Mutating a nanobody against a STAS domain-containing protein

Our target is a STAS domain-containing protein from an Acidobacteriota bacterium: MLLYNKYRKDGFDMAMMAAWLRVDGEHVVQDLQEAGGKLDTADGELVLDFSSVHRIDPSAVRAMETLAGAADEQSIKLVLRGVNVEIYKVLKLVKLARRFSFLT

Our starting nanobody, numbered sequentially along its chain, is: QVQLVESGGGLVQAGGSLRLSCAASGSISSIDMWGWYRQAPGKQREVVATSASGRSPDYADSVKGRFTISRDNDKNTVDLQMNNLKPEDTADYYCRALVSISRRFAESYWGQGTQVTVSS

Modelled complex:
């Protein structure tokens, strides 16, 4: 199964052409801050690859909230790729999941 | 840091053909995906064709069988062969490239566009 079928249907290949940044599980907060600095060069969408991130702590949650706010101000869609179940549950619990689109 | 330049646009009669080319220059590690897009006056920009590394090309339904995307990885170029052109193909055509900058991120670039006009 192709992981991008959902986005392919709606705007076929738009998400596949989006800029992306891989988040390093050892430097989550730093990489999220770097993503914030790249919002002004994104073309409406930025994909964050979380496939190497096993868990997020409160500082990462705060960094994600800050990033979502900045992206909203610039009308940038944030897409999280490869988020595991534990991280997704944390994002739901803190009511941040709605601020992102998800691609597995 | 990366520039895309389209060429090959112009005026052609319905039923005719044109070949568009796009060349990428600058600091390029690899180009993960090419796309051709178009925007007619008063309409939203739409994807026409895409070519991703390791995958078959993909086309909008309106151009299938008439347009062919091809790429040259050695020259960092992508072409769009447009056959059996129709007046509704009239638009500004833009190339787009997703360029890997490092193993950690890739950026998307647009060309400046080339005009295609298909007369009746």
């Amino acid at each position: 199964m192709l992981l991008y079928n959902k986005y392919r249907k709606d705007g076929f290949d738009m998400a596949m052409m989006a800029a992306w940044l891989r988040v390093d599980g050892e430097h989550v907060v730093q990489d999220l801050q770097e993503a914030g600095g790249k919002l002004d060069t994104a073309d409406g969408e930025l994909v964050l690859d979380f496939s190497s991130v096993h868990r997020i702590d409160p500082s990462a949650v705060r960094a994600m909230e800050t990033l979502a706010g900045a992206a909203d101000e610039q009308s940038i869609k944030l897409v999280l790729r490869g988020v595991n179940v534990e991280i997704y549950k944390v994002l739901k619990l803190v009511k941040l999941a709605r601020r992102f689109s998800f691609l597995t | 840091q990366v520039q895309l330049v389209e060429s090959g646009g112009g005026l052609v009669q319905a039923g005719g053909s044109l070949r568009l080319s796009c060349a990428a220059s600058g600091s390029i590690s690899s180009i993960d995906m090419w796309g051709w897009y178009r925007q007619a006056p008063g309409k939203q920009r739409e994807v026409v064709a895409t070519s991703a590394s390791g995958r078959s090309p993909d086309y909008a339904d309106s151009v299938k069988g008439r347009f062919t995307i091809s790429r040259d990885n050695d020259k960092n170029t992508v072409d769009l062969q447009m056959n059996n052109l129709k007046p509704e193909d009239t638009a500004d055509y833009y190339c787009r490239a997703l360029v890997s900058i490092s193993r950690r991120f890739a950026e998307s670039y647009w060309g400046q566009g080339t005009q295609v006009t298909v007369s009746s």

Every structure and binding effect I describe is predicted by computation rather than measured.

In round one, it would seem that Y59L, R96Y, S102K and F105Y leave predicted affinity far lower. No reliable pose emerges. Among the residues replaced, the binder's R96 forms a salt bridge with target D43 and its F105 rests against target L21 and K38, but we cannot single out a cause.

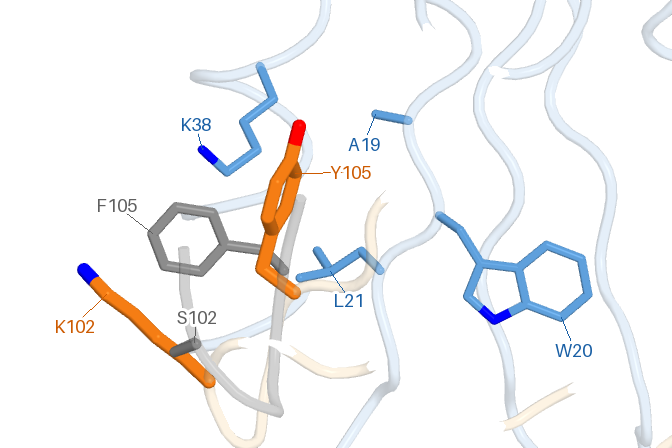
F105Y and S102K near target A19, W20, L21 and K38, with old side chains gray, new ones orange and target residues blue. In every panel, a dashed line is a polar contact in that particular model; the text counts only contacts that most of the models share.

In round two, D58Y renders the modelled binder about as sticky as before. This CDR2 position gives up a salt bridge with target R8 but still leans on target F12, so the charge pair seems dispensable. We keep the starting design.

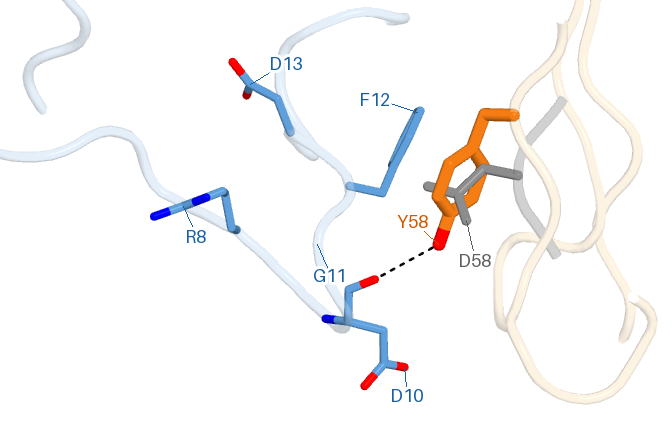
D58Y with target R8, F12 and D13.

Round three is E107T, and its predicted consequence is strengthened binding. In CDR3, the glutamate only grazes target A19, whereas the shorter threonine hydrogen bonds to the backbone of target T41. A small polar group probably fits here better than a long acid. This becomes the running best.

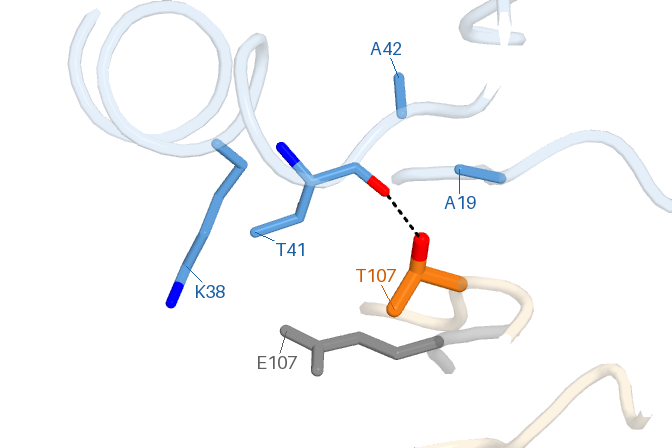
E107T with target A19, K38, T41 and A42.

Introduced in round four, M33E, Y59F, S100G and T107S are a major setback for predicted binding, leaving no dependable pose. The binder's M33 lies against target Y4 and M17, where a charge may be unwelcome, though the other mutations could also be responsible.

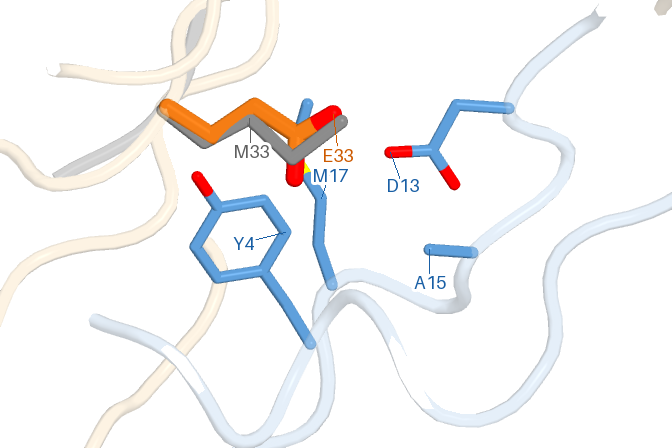
M33E laid onto the earlier pose, with target Y4, D13, A15 and M17.

Basically, R96F in round five pushes computed binding steeply downward, and the pose becomes uncertain. Here we have a lone mutation. The arginine touches target M17 and pairs with target D43. A phenyl ring could supply nonpolar contact but no charge, so I infer that the salt bridge matters.

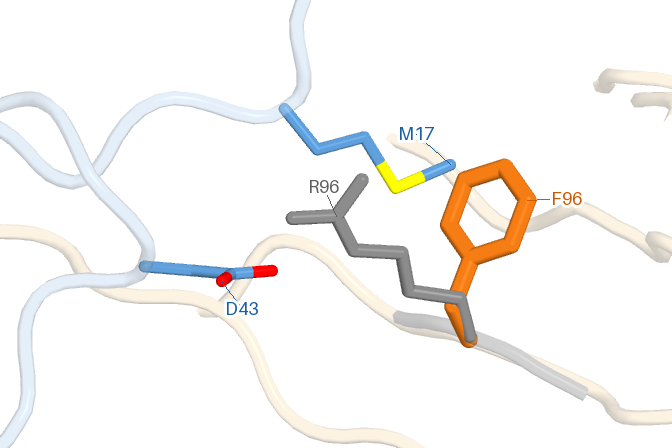
R96F laid onto the earlier pose, with target M17 and D43.

Round six's R103A variant is expected to bind on par with the running best. Arginine and alanine alike merely brush target W20 and R22, so this CDR3 side chain appears to contribute little. We leave it unchanged.

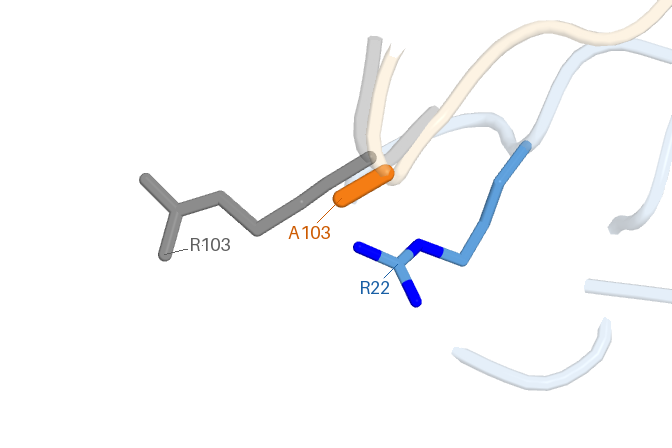
R103A beside target R22.

In round seven, it would seem that D32Y, G35Y and D58F leave predicted affinity much lower. The binder's Y32 settles on target W20, but Y35 hardly reaches target M16 and M17, and position 58 leaves target F12 to skim K9. The pose moves, with some contacts gained and others lost. Perhaps the added rings cannot all fit the original arrangement.

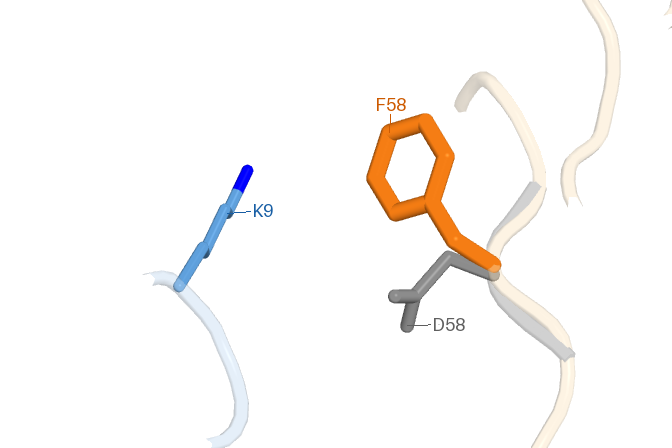
D58F near target K9, with the old binder laid onto the new pose.

In round eight, D58S, R96I, F105L and A106L render the modelled binder far less sticky, with no trustworthy pose. Losing the binder's R96 again could be enough. But its F105 and A106 also sit on a target strand, at L21 and W20, so several contacts are at stake.

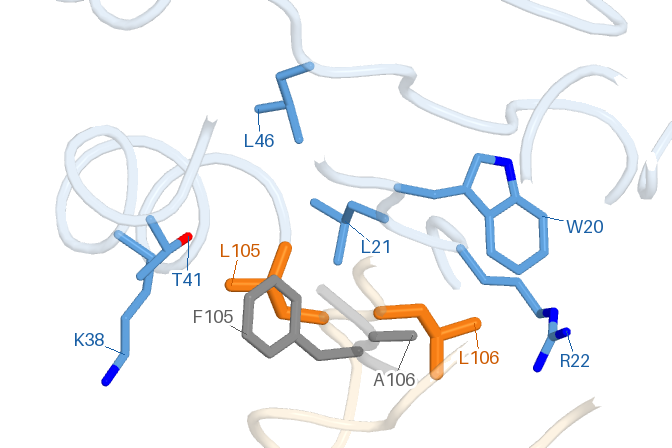
F105L and A106L with target W20, L21, R22 and K38.

Round nine combines M33A, S100Q and S108N, and the predicted consequence is stronger binding. The binder's A33 lets go of target Y4 but retains M17, Q100 reaches far enough to rest on target W20, and N108 preserves a hydrogen bond to the target's M17 backbone. Elsewhere, binder D32 gains a hydrogen bond to W20, while binder T50 and A52 meet target F12 and M16. The surfaces may fit more closely, though no single mutation earns the credit. We carry all three forward.

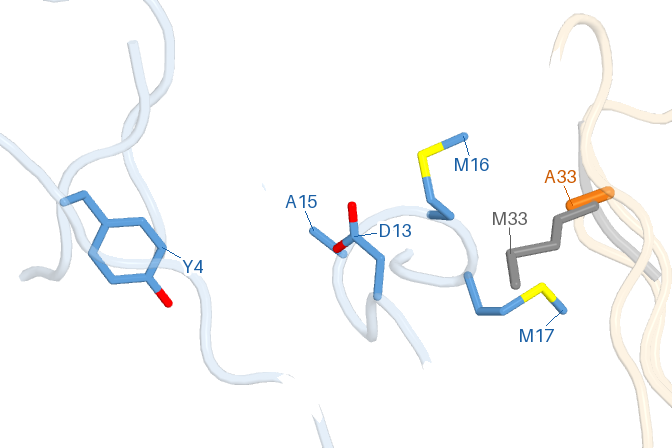
M33A with target Y4, M16 and M17.

Introduced in round ten, R55Y is roughly neutral for predicted binding. The CDR2 arginine has a salt bridge with target D13 and contact with target M16, while tyrosine only grazes target K6. The contacts don't explain why this costs so little. The running best stays.

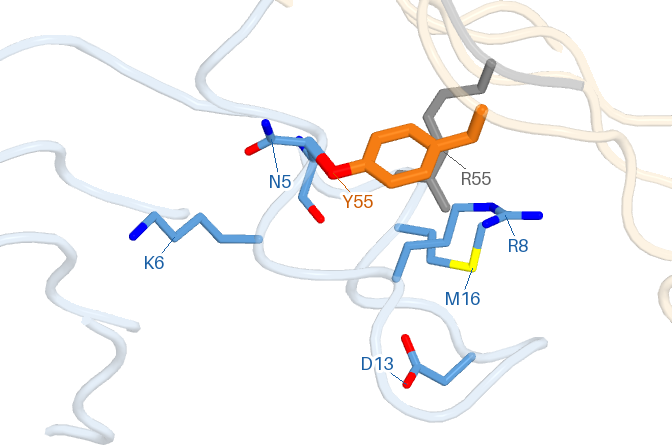
R55Y with target K6, D13 and M16.

Basically, S29R, R55G, R103S and F105Y in round eleven push computed binding upward. Neither R29 nor G55 of the binder holds a steady contact. Its S103 makes a backbone hydrogen bond to target R22, and Y105 stays against target L21 and K38 while adding a hydrogen bond to target T41. Those new bonds plausibly help, and all four mutations join the running best.

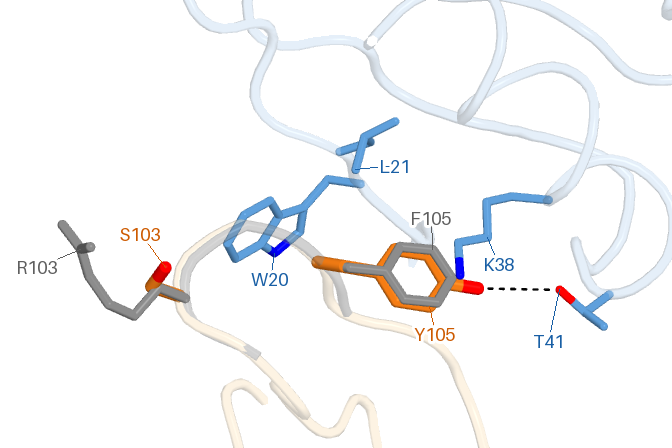
F105Y and R103S with target W20, L21, K38 and T41.

Round twelve's variant, with T50N, A52F, S56N and Y105S, is expected to bind more weakly than the running best. The binder's N50 trades target F12 for M17, F52 spreads over target F12, M16 and M17, and N56 makes no lasting contact. Its S105 retains target L21 but loses K38 and T41, which may outweigh the extra packing in CDR2.

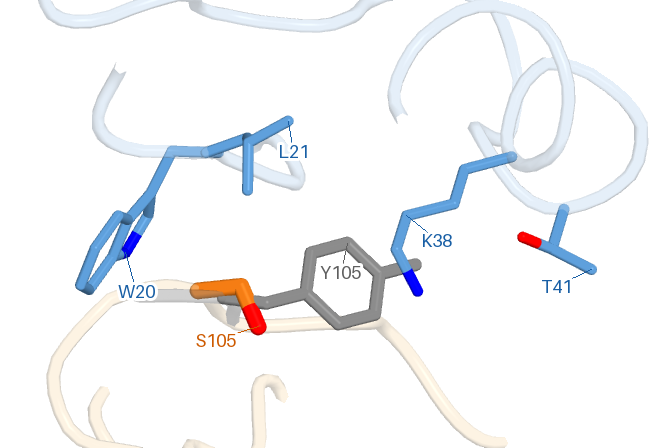
Y105S with target L21, K38 and T41.

In round thirteen, it would seem that Y59I, R104V, Y105I and T107I leave predicted affinity far lower, without a credible pose. The binder's R104 pairs backbones with target R22 and forms salt bridges with target D31 and E34. Valine cannot reach or charge-pair with those acids, and isoleucine lacks the hydroxyl of Y105. Either loss could contribute.

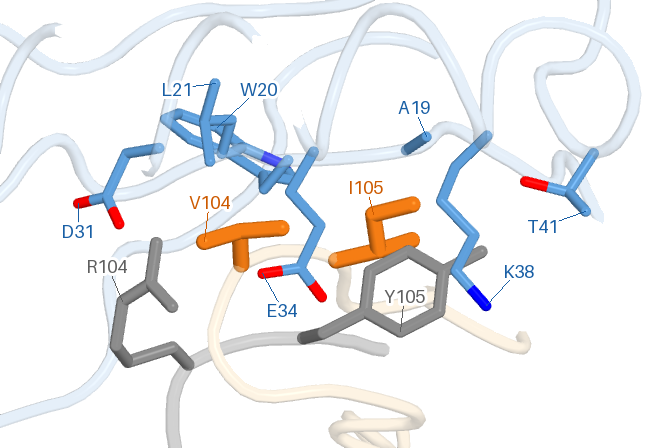
R104V and Y105I with target L21, D31, E34, K38 and T41.

In round fourteen, Y59L, L98Q, S103D and Y105M render the modelled binder much less sticky. The binder's Q98 swaps packing on target A18 for a hydrogen bond to its backbone, and M105 loses the bond to target T41. The pose shifts. Binder T107 and N108 pick up T41, but the links from binder D32, A52 and R104 to target W20, M16 and E34, respectively, disappear. New hydrogen bonds apparently do not make up for those losses.

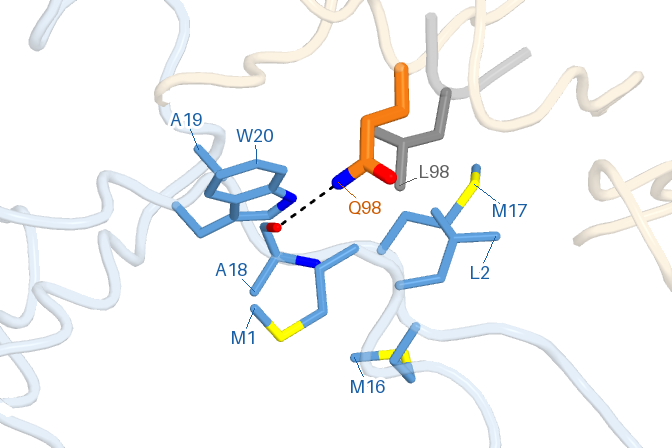
L98Q with target M17, A18, A19 and W20.

Round fifteen is Y105H, and the predicted consequence is weakened binding. Histidine still lies against target L21 and K38, but the hydrogen bond to target T41 is gone. With just one mutation, we have good reason to suspect that tyrosine's reach and hydroxyl matter.

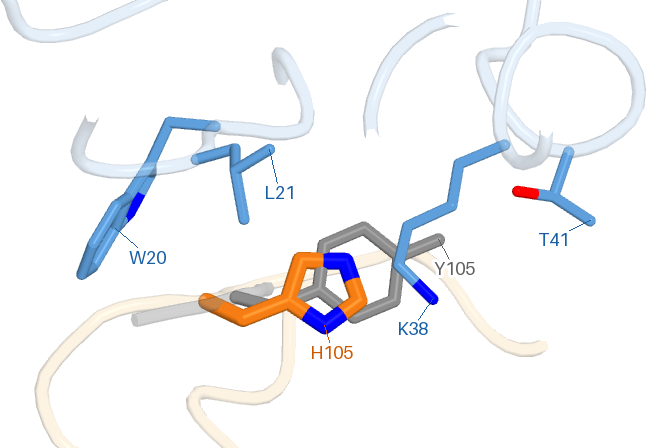
Y105H with target L21, K38 and T41.

Introduced in round sixteen, D58Y, L98A, T107A and N108S are a large setback for predicted binding. The binder's Y58 loses target F12 this time, A98 retains target M17 but not A18, and D32 no longer bonds to target W20. Positions 107 and 108 keep their contacts. Thinner packing over the target's nonpolar residues may be the cause.

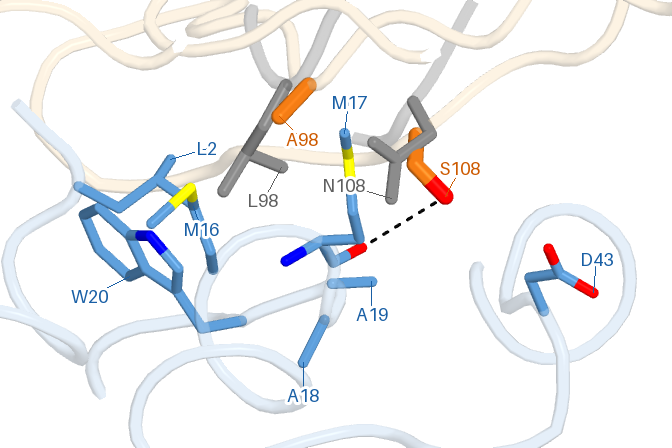
L98A and N108S with target M17, A18, W20 and D43.

Basically, G55L, Y59N, R96K and A106Y in round seventeen push computed binding sharply downward. The binder's K96 keeps the salt bridge with target D43 but lacks arginine's hydrogen bond to the target's M17 backbone. Its Y106 still holds target W20, yet the pose shifts, separating binder D32 from W20 and binder T50 and D58 from target F12. The bulkier ring might displace the binder, but it is not tested alone.

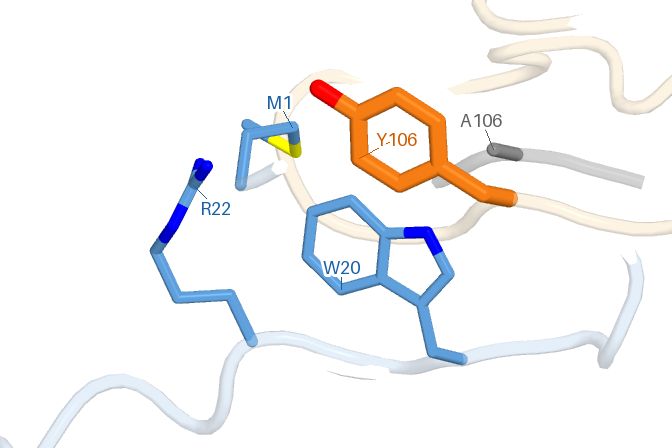
A106Y with target M1, W20 and R22.

Our best design is therefore the one from round eleven, carrying S29R, M33A, R55G, S100Q, R103S, F105Y, E107T and S108N. It has a confidently modelled interface and is predicted to bind far better than the start. Its sequence is: QVQLVESGGGLVQAGGSLRLSCAASGSIRSIDAWGWYRQAPGKQREVVATSASGGSPDYADSVKGRFTISRDNDKNTVDLQMNNLKPEDTADYYCRALVQISSRYATNYWGQGTQVTVSS

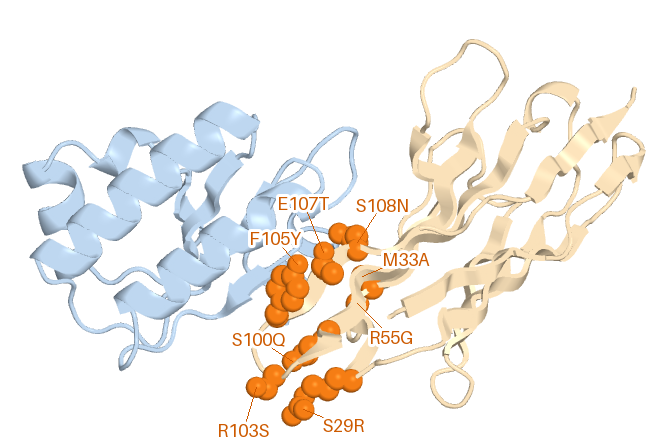
The final complex, with the target pale blue, the binder pale orange and side chains that differ from the start as orange spheres.

So what does this target want? The predictions favor a CDR3 that lies along the target's W20 to R22 strand, bonded through the backbone of binder residues 103, 104 and 106. They favor arginine at binder position 96 for target D43, and tyrosine at 105 to cover target L21 and K38 while reaching T41. Each has a single mutation to support it, as does threonine over glutamate at 107.

With less direct evidence, they favor binder R104 facing target D31 and E34, and binder W110 bonding to target D43. Around target M16, M17 and A18, they favor small alanines at binder positions 33 and 52, leucine at 98 and a backbone-bonding side chain such as asparagine at 108. Target W20 is held by binder D32, Q100 and A106, and target F12 by binder V47, T50, D58 and A60. The side chains at 55 and 103 appear more forgiving.

Finally, the predictions argue against removing the charge at binder position 96, shrinking the tyrosine at 105, or accepting new contacts that come with a shifted pose and a looser hold on target F12 or W20.